# Swapping residues in an antibody Fv against a STAS-like domain

The target is a STAS-like domain-containing protein from Weeksellaceae.

Target sequence: MIYNLMATLYIKDFSTTPGVRSRDEGPYSGEEFRNTILEPAIRESLKSGEKIKVVLDGTLGYATSFLEEVFGGIVRSFGYDNIKRLIEVVSIQRPYYIDDVNEYMNDAKNMGRAVR

Starting Fv, with each chain numbered sequentially: VH: QVQLQQSDAELVKPGASVKISCKASGYIFTIYAIHWAKQKPEQGLEWIGYIQPAEGNTKYNEKFKGKATLTADKSSSTAYMQLNSLTSEDSAVYFCKRRPVLHWGQGTTLTVSS VL: DIQMTQSPASLSVSVGETVTITCRASENIDDQLAWYQQKQGKSPQLLVYAADFLADGVPSRFSGSGSGTQYSLKINSLQSEDFGSYYCQHVYSDTLTFGGGTRLEIK

All structures and binding outcomes here are computer predictions, not measurements.

## The CDR3 loops

The first mutant carries H:R99G in CDR-H3 (H: and L: mark the binder's heavy and light chains, and unprefixed residues belong to the target). Following this swap, the binder is predicted to bind more tightly. The arginine makes a hydrogen bond to S45 and a salt bridge with E50, whereas glycine only grazes E50. In exchange, H:E55 comes to rest on Y10 and L:L96 on L5. Removing a long side chain may let the binder settle closer elsewhere, which could be worth more than the lost polar bonds. This mutant becomes the template, the best design so far and the base for further swaps.

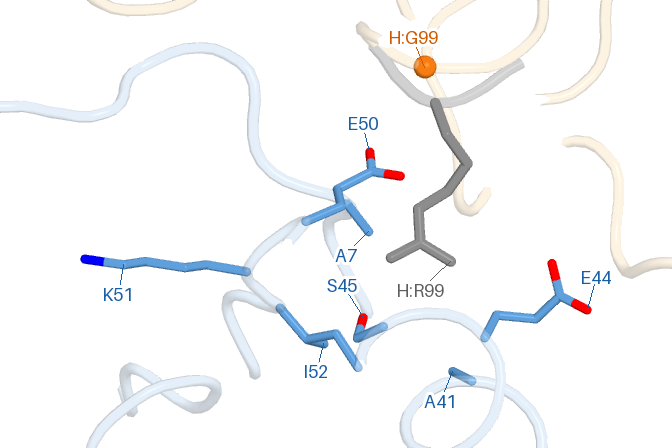
H:R99G near the target's E44, S45 and E50, with the old side chain in gray, the new one in orange and target residues in blue. These views use one predicted model apiece and draw its polar contacts as dashes; the text follows the consensus of the predictions, so the two can differ.

Carrying L:S93K in CDR-L3, the modelled complex appears about as stable as the template. Serine brushes L5, and lysine just as lightly brushes Y3 and N4. L:Q32 gains a hydrogen bond to N4, while L:L96 loses its packing on L5. The lysine finds no acidic partner, and the other changes may cancel out. The template stays as it is.

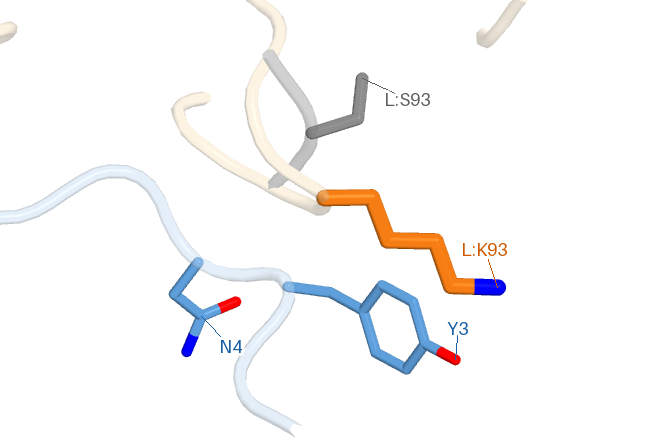
L:S93K beside the target's Y3 and N4.

The H:P100T variant, altered in CDR-H3, is predicted to lose affinity. Proline packs against E50, while threonine packs against L5 and makes a backbone hydrogen bond to E50. H:I31 also picks up T8 and L:D56 forms a salt bridge with K47, but L:L96 comes away from L5. These contacts do not readily explain the loss, although giving up proline's rigidity could carry a cost. The swap is set aside.

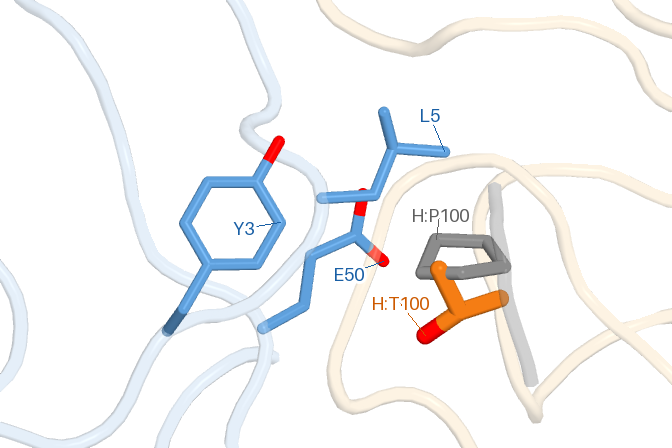
H:P100T with the target's Y3, L5 and E50.

Once L:Y92D is made in CDR-L3, the binder is expected to grip the target more loosely than the template does. Tyrosine lightly touches M1, I2 and Y3, and aspartate makes no lasting contact. Farther away, H:Y32 loses E50 and H:E55 loses Y10. A short, charged side chain is probably a poor match for the largely nonpolar start of the target chain, and even a light aromatic contact may help to steady the binder. The template keeps its tyrosine.

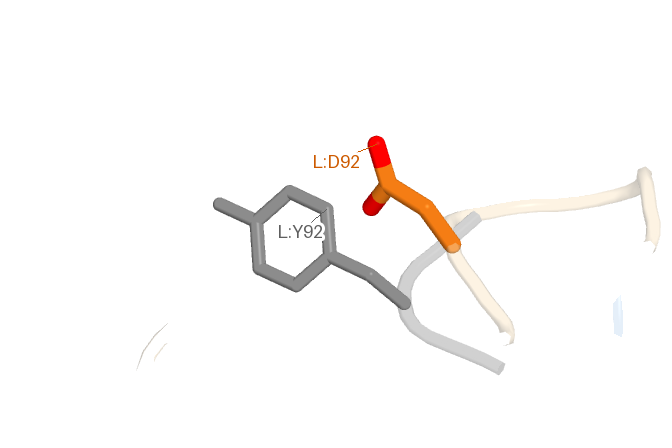
L:Y92D, with the old binder laid onto the new pose and no target residue close enough to be drawn.

## The heavy-chain loops and the target's L5 to D13

The next mutant combines H:H35V in CDR-H1, H:Q52E in CDR-H2 and H:P100T. Following these swaps, the binder is predicted to bind more tightly. Valine, like the histidine before it, only skims L5. The light contact at H:52 shifts from N4 and T8 to L5, and H:T100 again packs on L5 instead of E50. H:A33 now packs on L5 too, H:I31 on A7 and H:V101 on S48, though L:L96 lets go of L5.

The heavy chain seems to close more snugly around this leucine. Since H:P100T alone does worse on the same template, the gain appears to need one or both of its companions, but their shares cannot be separated. All three swaps enter the template.

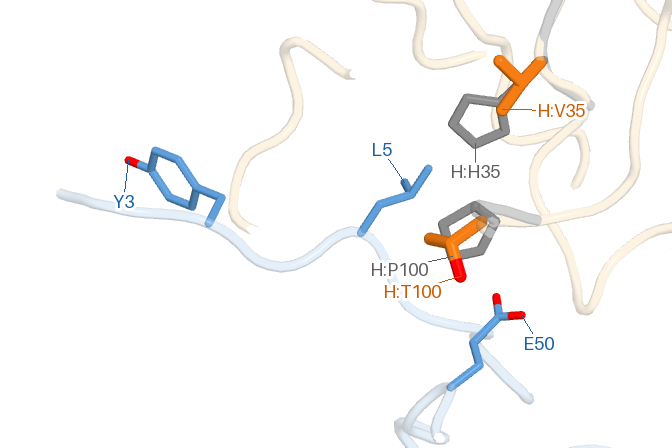
H:P100T and H:H35V with the target's Y3, L5 and E50.

Carrying H:A33Y in CDR-H1, the modelled complex appears far less stable than the template. Both alanine and tyrosine pack on L5, but the surroundings change. H:E52 now packs against and hydrogen-bonds to Y10, and H:E55 forms a salt bridge with K12. Meanwhile H:I31 loses A7, H:Y32 loses E50 and H:V101 loses S48. The likely reading is that a ring does not fit where a methyl group sits, and tips the binder toward Y10 at the expense of its central packing. Alanine stays.

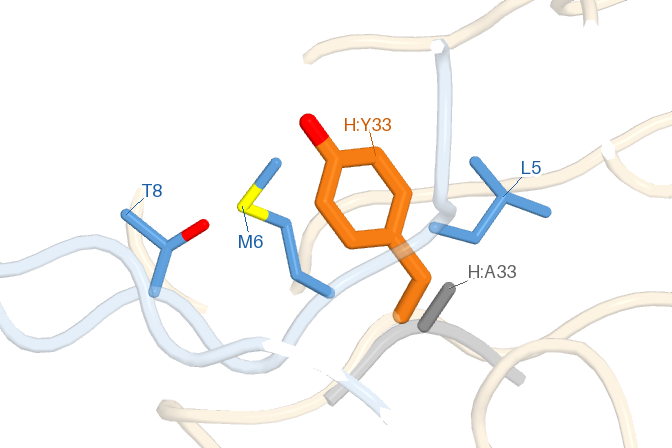
H:A33Y beside the target's L5, M6 and T8.

The variant with H:Y32W in CDR-H1, H:L102D in CDR-H3 and L:Q32E in CDR-L1 is predicted to lose affinity. Tryptophan keeps the tyrosine's packing on A7 and E50 and extends it to A41 and E44. Aspartate, however, hardly reaches S48, on which the leucine packs, and L:32 trades a faint contact with N4 for one with K51. H:T100 gains a backbone hydrogen bond to E50, while H:H103 loses its hydrogen bond to E44. H:E55 pairs with K12 but also sits near the like-charged D13.

Placing an acid near the stretch bearing E44 and E50 may cost more than the larger ring brings, though no single swap can be blamed. None is kept.

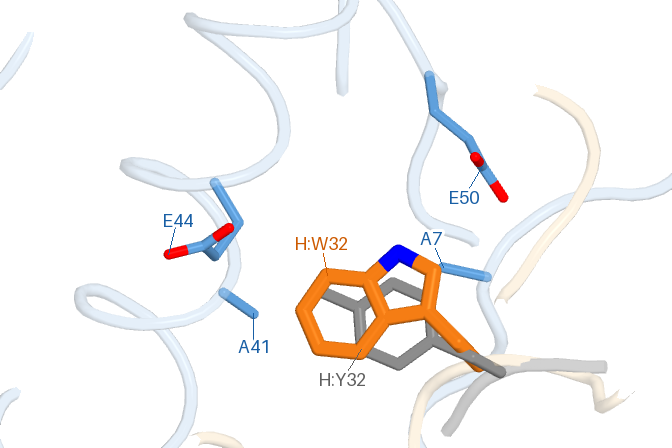
H:Y32W among the target's A7, A41, E44 and E50.

Once H:E55Y is made in CDR-H2, the binder is expected to grip the target more tightly than the template does. Glutamate scarcely touches Y10, whereas tyrosine packs on Y10 and K12 and hydrogen-bonds to D13. This chemistry suits a mixed patch: the ring can lie against another aromatic and the hydrocarbon stem of a lysine, while the hydroxyl can donate to an aspartate that would repel glutamate. As the only swap, it earns the credit and joins the template.

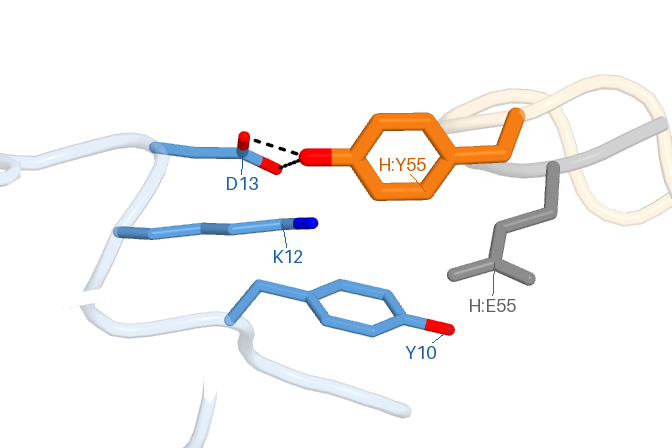
H:E55Y with the target's Y10, K12 and D13.

Following H:I31T and H:Y32G in CDR-H1, together with H:Y55M, the binder is predicted to bind far less tightly. No reliable pose emerges, so only the template's contacts can guide us. There, H:I31 packs on A7 and L9 and makes a backbone-to-backbone hydrogen bond with T8, H:Y32 rests on A7 and E50, and H:Y55 covers Y10, K12 and D13. Shrinking the isoleucine and removing both rings plausibly strips away too much packing at once. The template is unchanged.

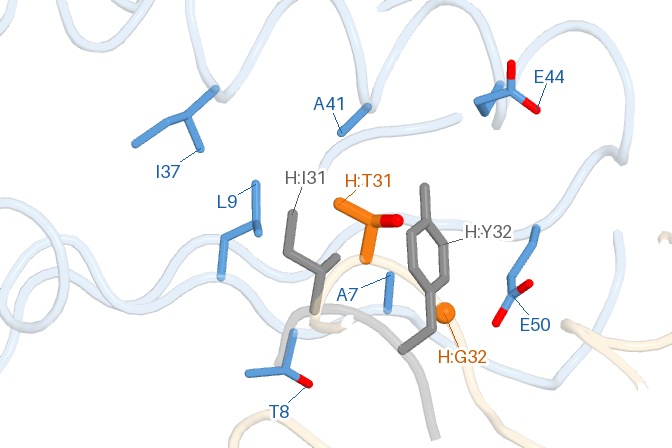
H:I31T and H:Y32G with the target's A7, T8, L9 and E50 among the residues drawn.

## Both chains around L5 and the L46 to E50 turn

Carrying H:V35E, H:L102M and the framework swap L:Y49L, the modelled complex appears far less stable than the template. Its binding mode is too uncertain to give new contacts. In the template, H:V35 lies at the edge of L5 and H:L102 packs on S48. L:Y49 lies across K47, S48 and G49 and hydrogen-bonds to the backbone of L46. Leucine offers neither that flat face nor a hydroxyl, and glutamate may bury a charge near L5. Either could be damaging, and the methionine's effect is unknown. All three are dropped.

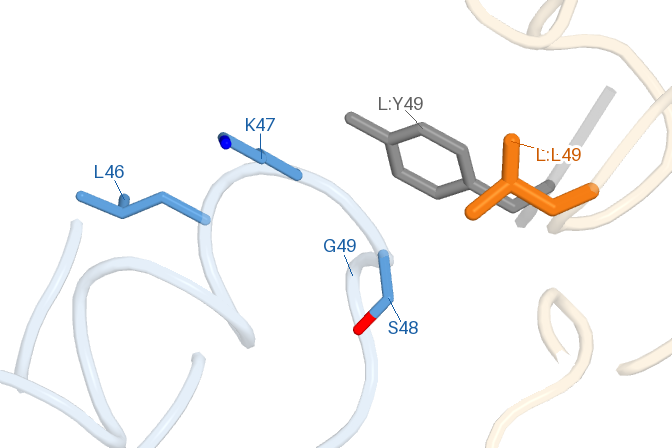
L:Y49L beside the target's L46, K47, S48 and G49.

The variant with H:Y50W in CDR-H2, H:V101P in CDR-H3 and L:L96D in CDR-L3 is predicted to lose much of its affinity. It too yields no dependable pose. In the template, H:Y50 and L:L96 both pack on L5, and H:V101 packs on S48. Tryptophan may crowd the leucine, aspartate would put a charge against it, and proline could bend CDR-H3. These suspects cannot be told apart, and the template stands.

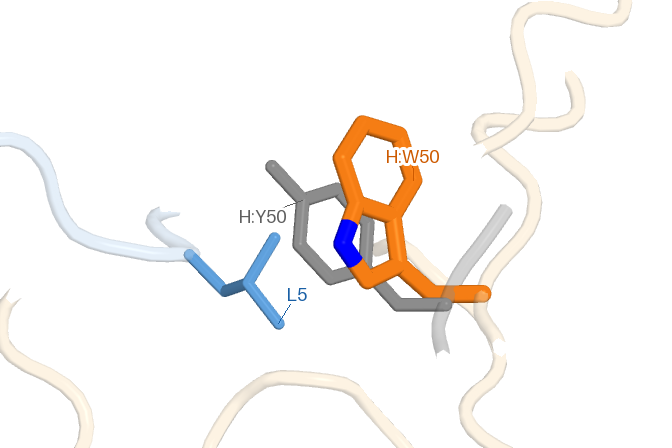
H:Y50W next to the target's L5.

Once H:I28F in CDR-H1, H:G99Y and L:Q32S are made, the binder is expected to grip the target more loosely than the template does. Phenylalanine keeps the isoleucine's contact with I37 and adds L9 and D13. Where glycine only grazes E50, tyrosine packs on L5 and hydrogen-bonds to its backbone. Neither residue at L:32 makes steady contact. H:E52 gains packing on L5 and H:L102 on E44, but H:T100 loses L5, and the hydrogen bond from H:Y55 moves from D13 to K12. The larger rings may be displacing neighbors that already fit well. These swaps are not carried forward.

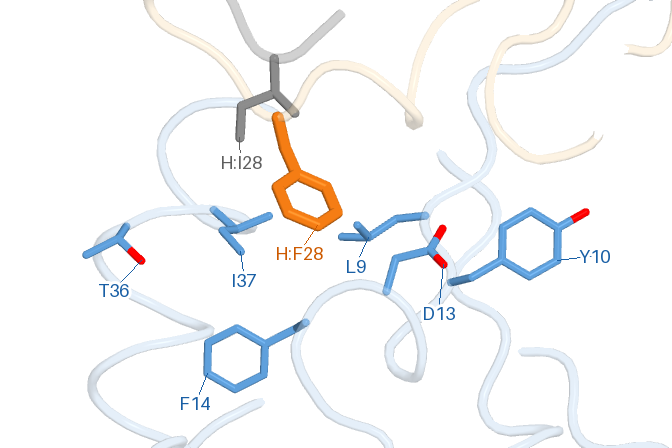
H:I28F near the target's L9, D13 and I37.

Following H:Y55F, H:G99E and L:L96I, the binder is predicted to bind far less tightly. The prediction settles on no trustworthy pose. Phenylalanine lacks the hydroxyl that H:Y55 offers D13, glutamate brings a negative charge to a position bordering E50, and isoleucine changes the shape that L:L96 presents to L5. Charge repulsion is a plausible cause, but the two conservative swaps may also contribute. The template is retained.

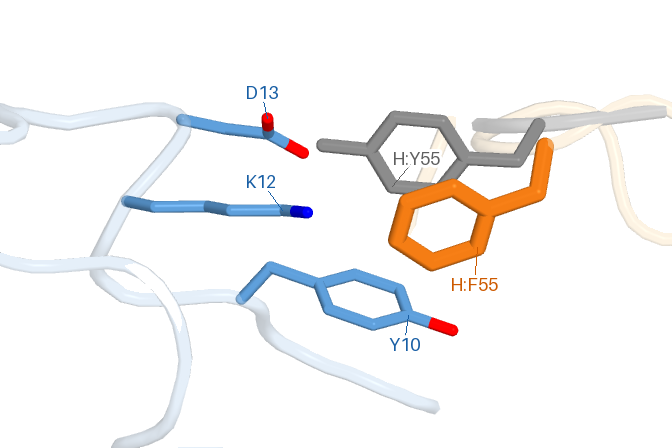
H:Y55F near the target's Y10, K12 and D13, with the variant laid onto the earlier design's pose.

## The light chain and the target's N terminus

Carrying L:Q32L, the modelled complex appears less stable than the template. Glutamine has no steady target contact here, and leucine only brushes N4. L:D94 gains packing on Y3, while H:A54 loses it on Y10. A nonpolar side chain has little to gain beside an asparagine, but these small shifts do not clearly account for the result. Glutamine stays.

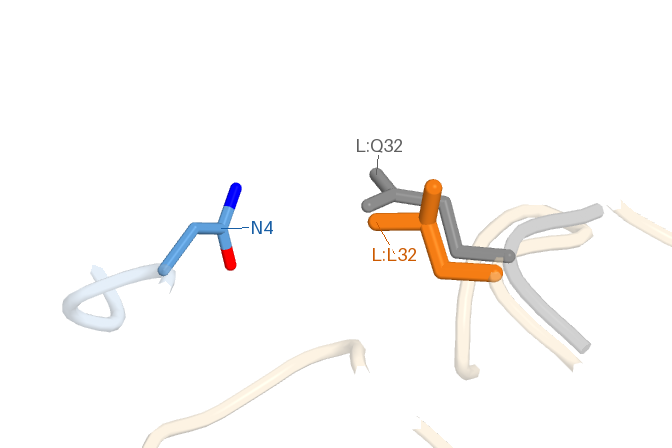
L:Q32L beside the target's N4.

The L:S93K variant, now made on the current template, is predicted to keep about the same affinity. Serine lightly touches I2, Y3 and N4, and the lysine residue makes a backbone hydrogen bond to N4. Such a bond need not involve the lysine's charge, and a similar outcome on two templates suggests that this position accepts either side chain. The template keeps serine.

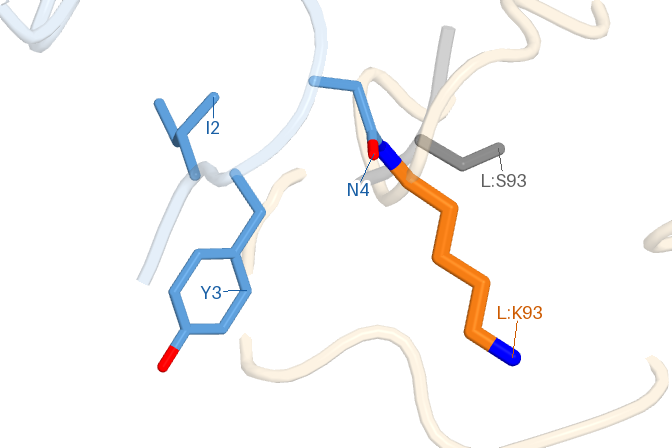
L:S93K with the target's I2, Y3 and N4.

## What this target wants

The best design overall carries H:H35V, H:Q52E, H:E55Y, H:R99G and H:P100T. It is predicted to bind far better than the starting Fv, and its interface is modelled with confidence.

Final sequence: VH: QVQLQQSDAELVKPGASVKISCKASGYIFTIYAIVWAKQKPEQGLEWIGYIEPAYGNTKYNEKFKGKATLTADKSSSTAYMQLNSLTSEDSAVYFCKRGTVLHWGQGTTLTVSS VL: DIQMTQSPASLSVSVGETVTITCRASENIDDQLAWYQQKQGKSPQLLVYAADFLADGVPSRFSGSGSGTQYSLKINSLQSEDFGSYYCQHVYSDTLTFGGGTRLEIK

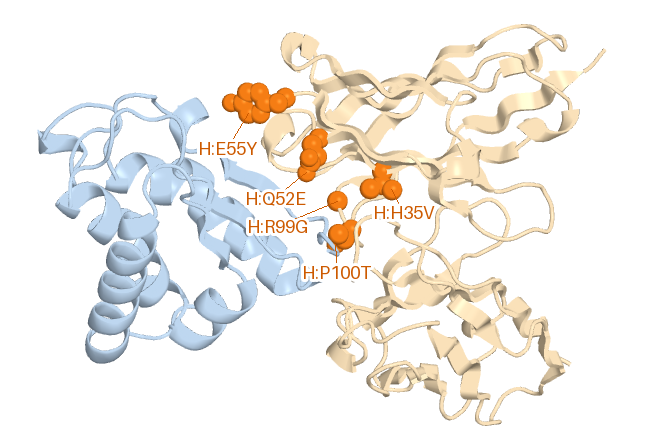
The whole final complex, with the target in pale blue, the binder in pale orange and side chains that differ from the start as orange spheres.

The predictions favor a snug, uncharged pocket for the target's L5, built from H:A33, H:Y50, H:T100 and L:L96. H:33 does best small, and threonine at H:100 is supported only alongside the swaps at H:35 and H:52. Along the target's strand, H:I31 supplies nonpolar packing on A7 and L9 and a backbone bond to T8, while H:Y32 spans A7 and E50. Nearby, H:I28 rests on I37. The patch formed by Y10, K12 and D13 favors tyrosine over glutamate at H:55, with H:A54 also packing on Y10.

Across the interface, the favored design meets E44 with a salt bridge from H:R98 and a hydrogen bond from H:H103. Aliphatic H:V101 and H:L102 cover S48, and L:Y49 sets its ring and hydroxyl against the turn from L46 to G49. Glycine is the preferred residue tried at H:99, even at the price of a salt bridge. At the target's N terminus, aromatic L:Y92 packs on I2 and the backbone of L:D94 bonds to Y3.

The predictions disfavor a bulky ring at H:33, aspartate at L:92 and leucine at L:32. Less certainly, because these swaps come only in groups, they argue against acids at H:35, H:99, H:102 and L:96, and against removing the rings of H:Y32 or L:Y49. Throughout, added contacts are no guarantee of better predicted binding, especially when existing packing is lost to make them.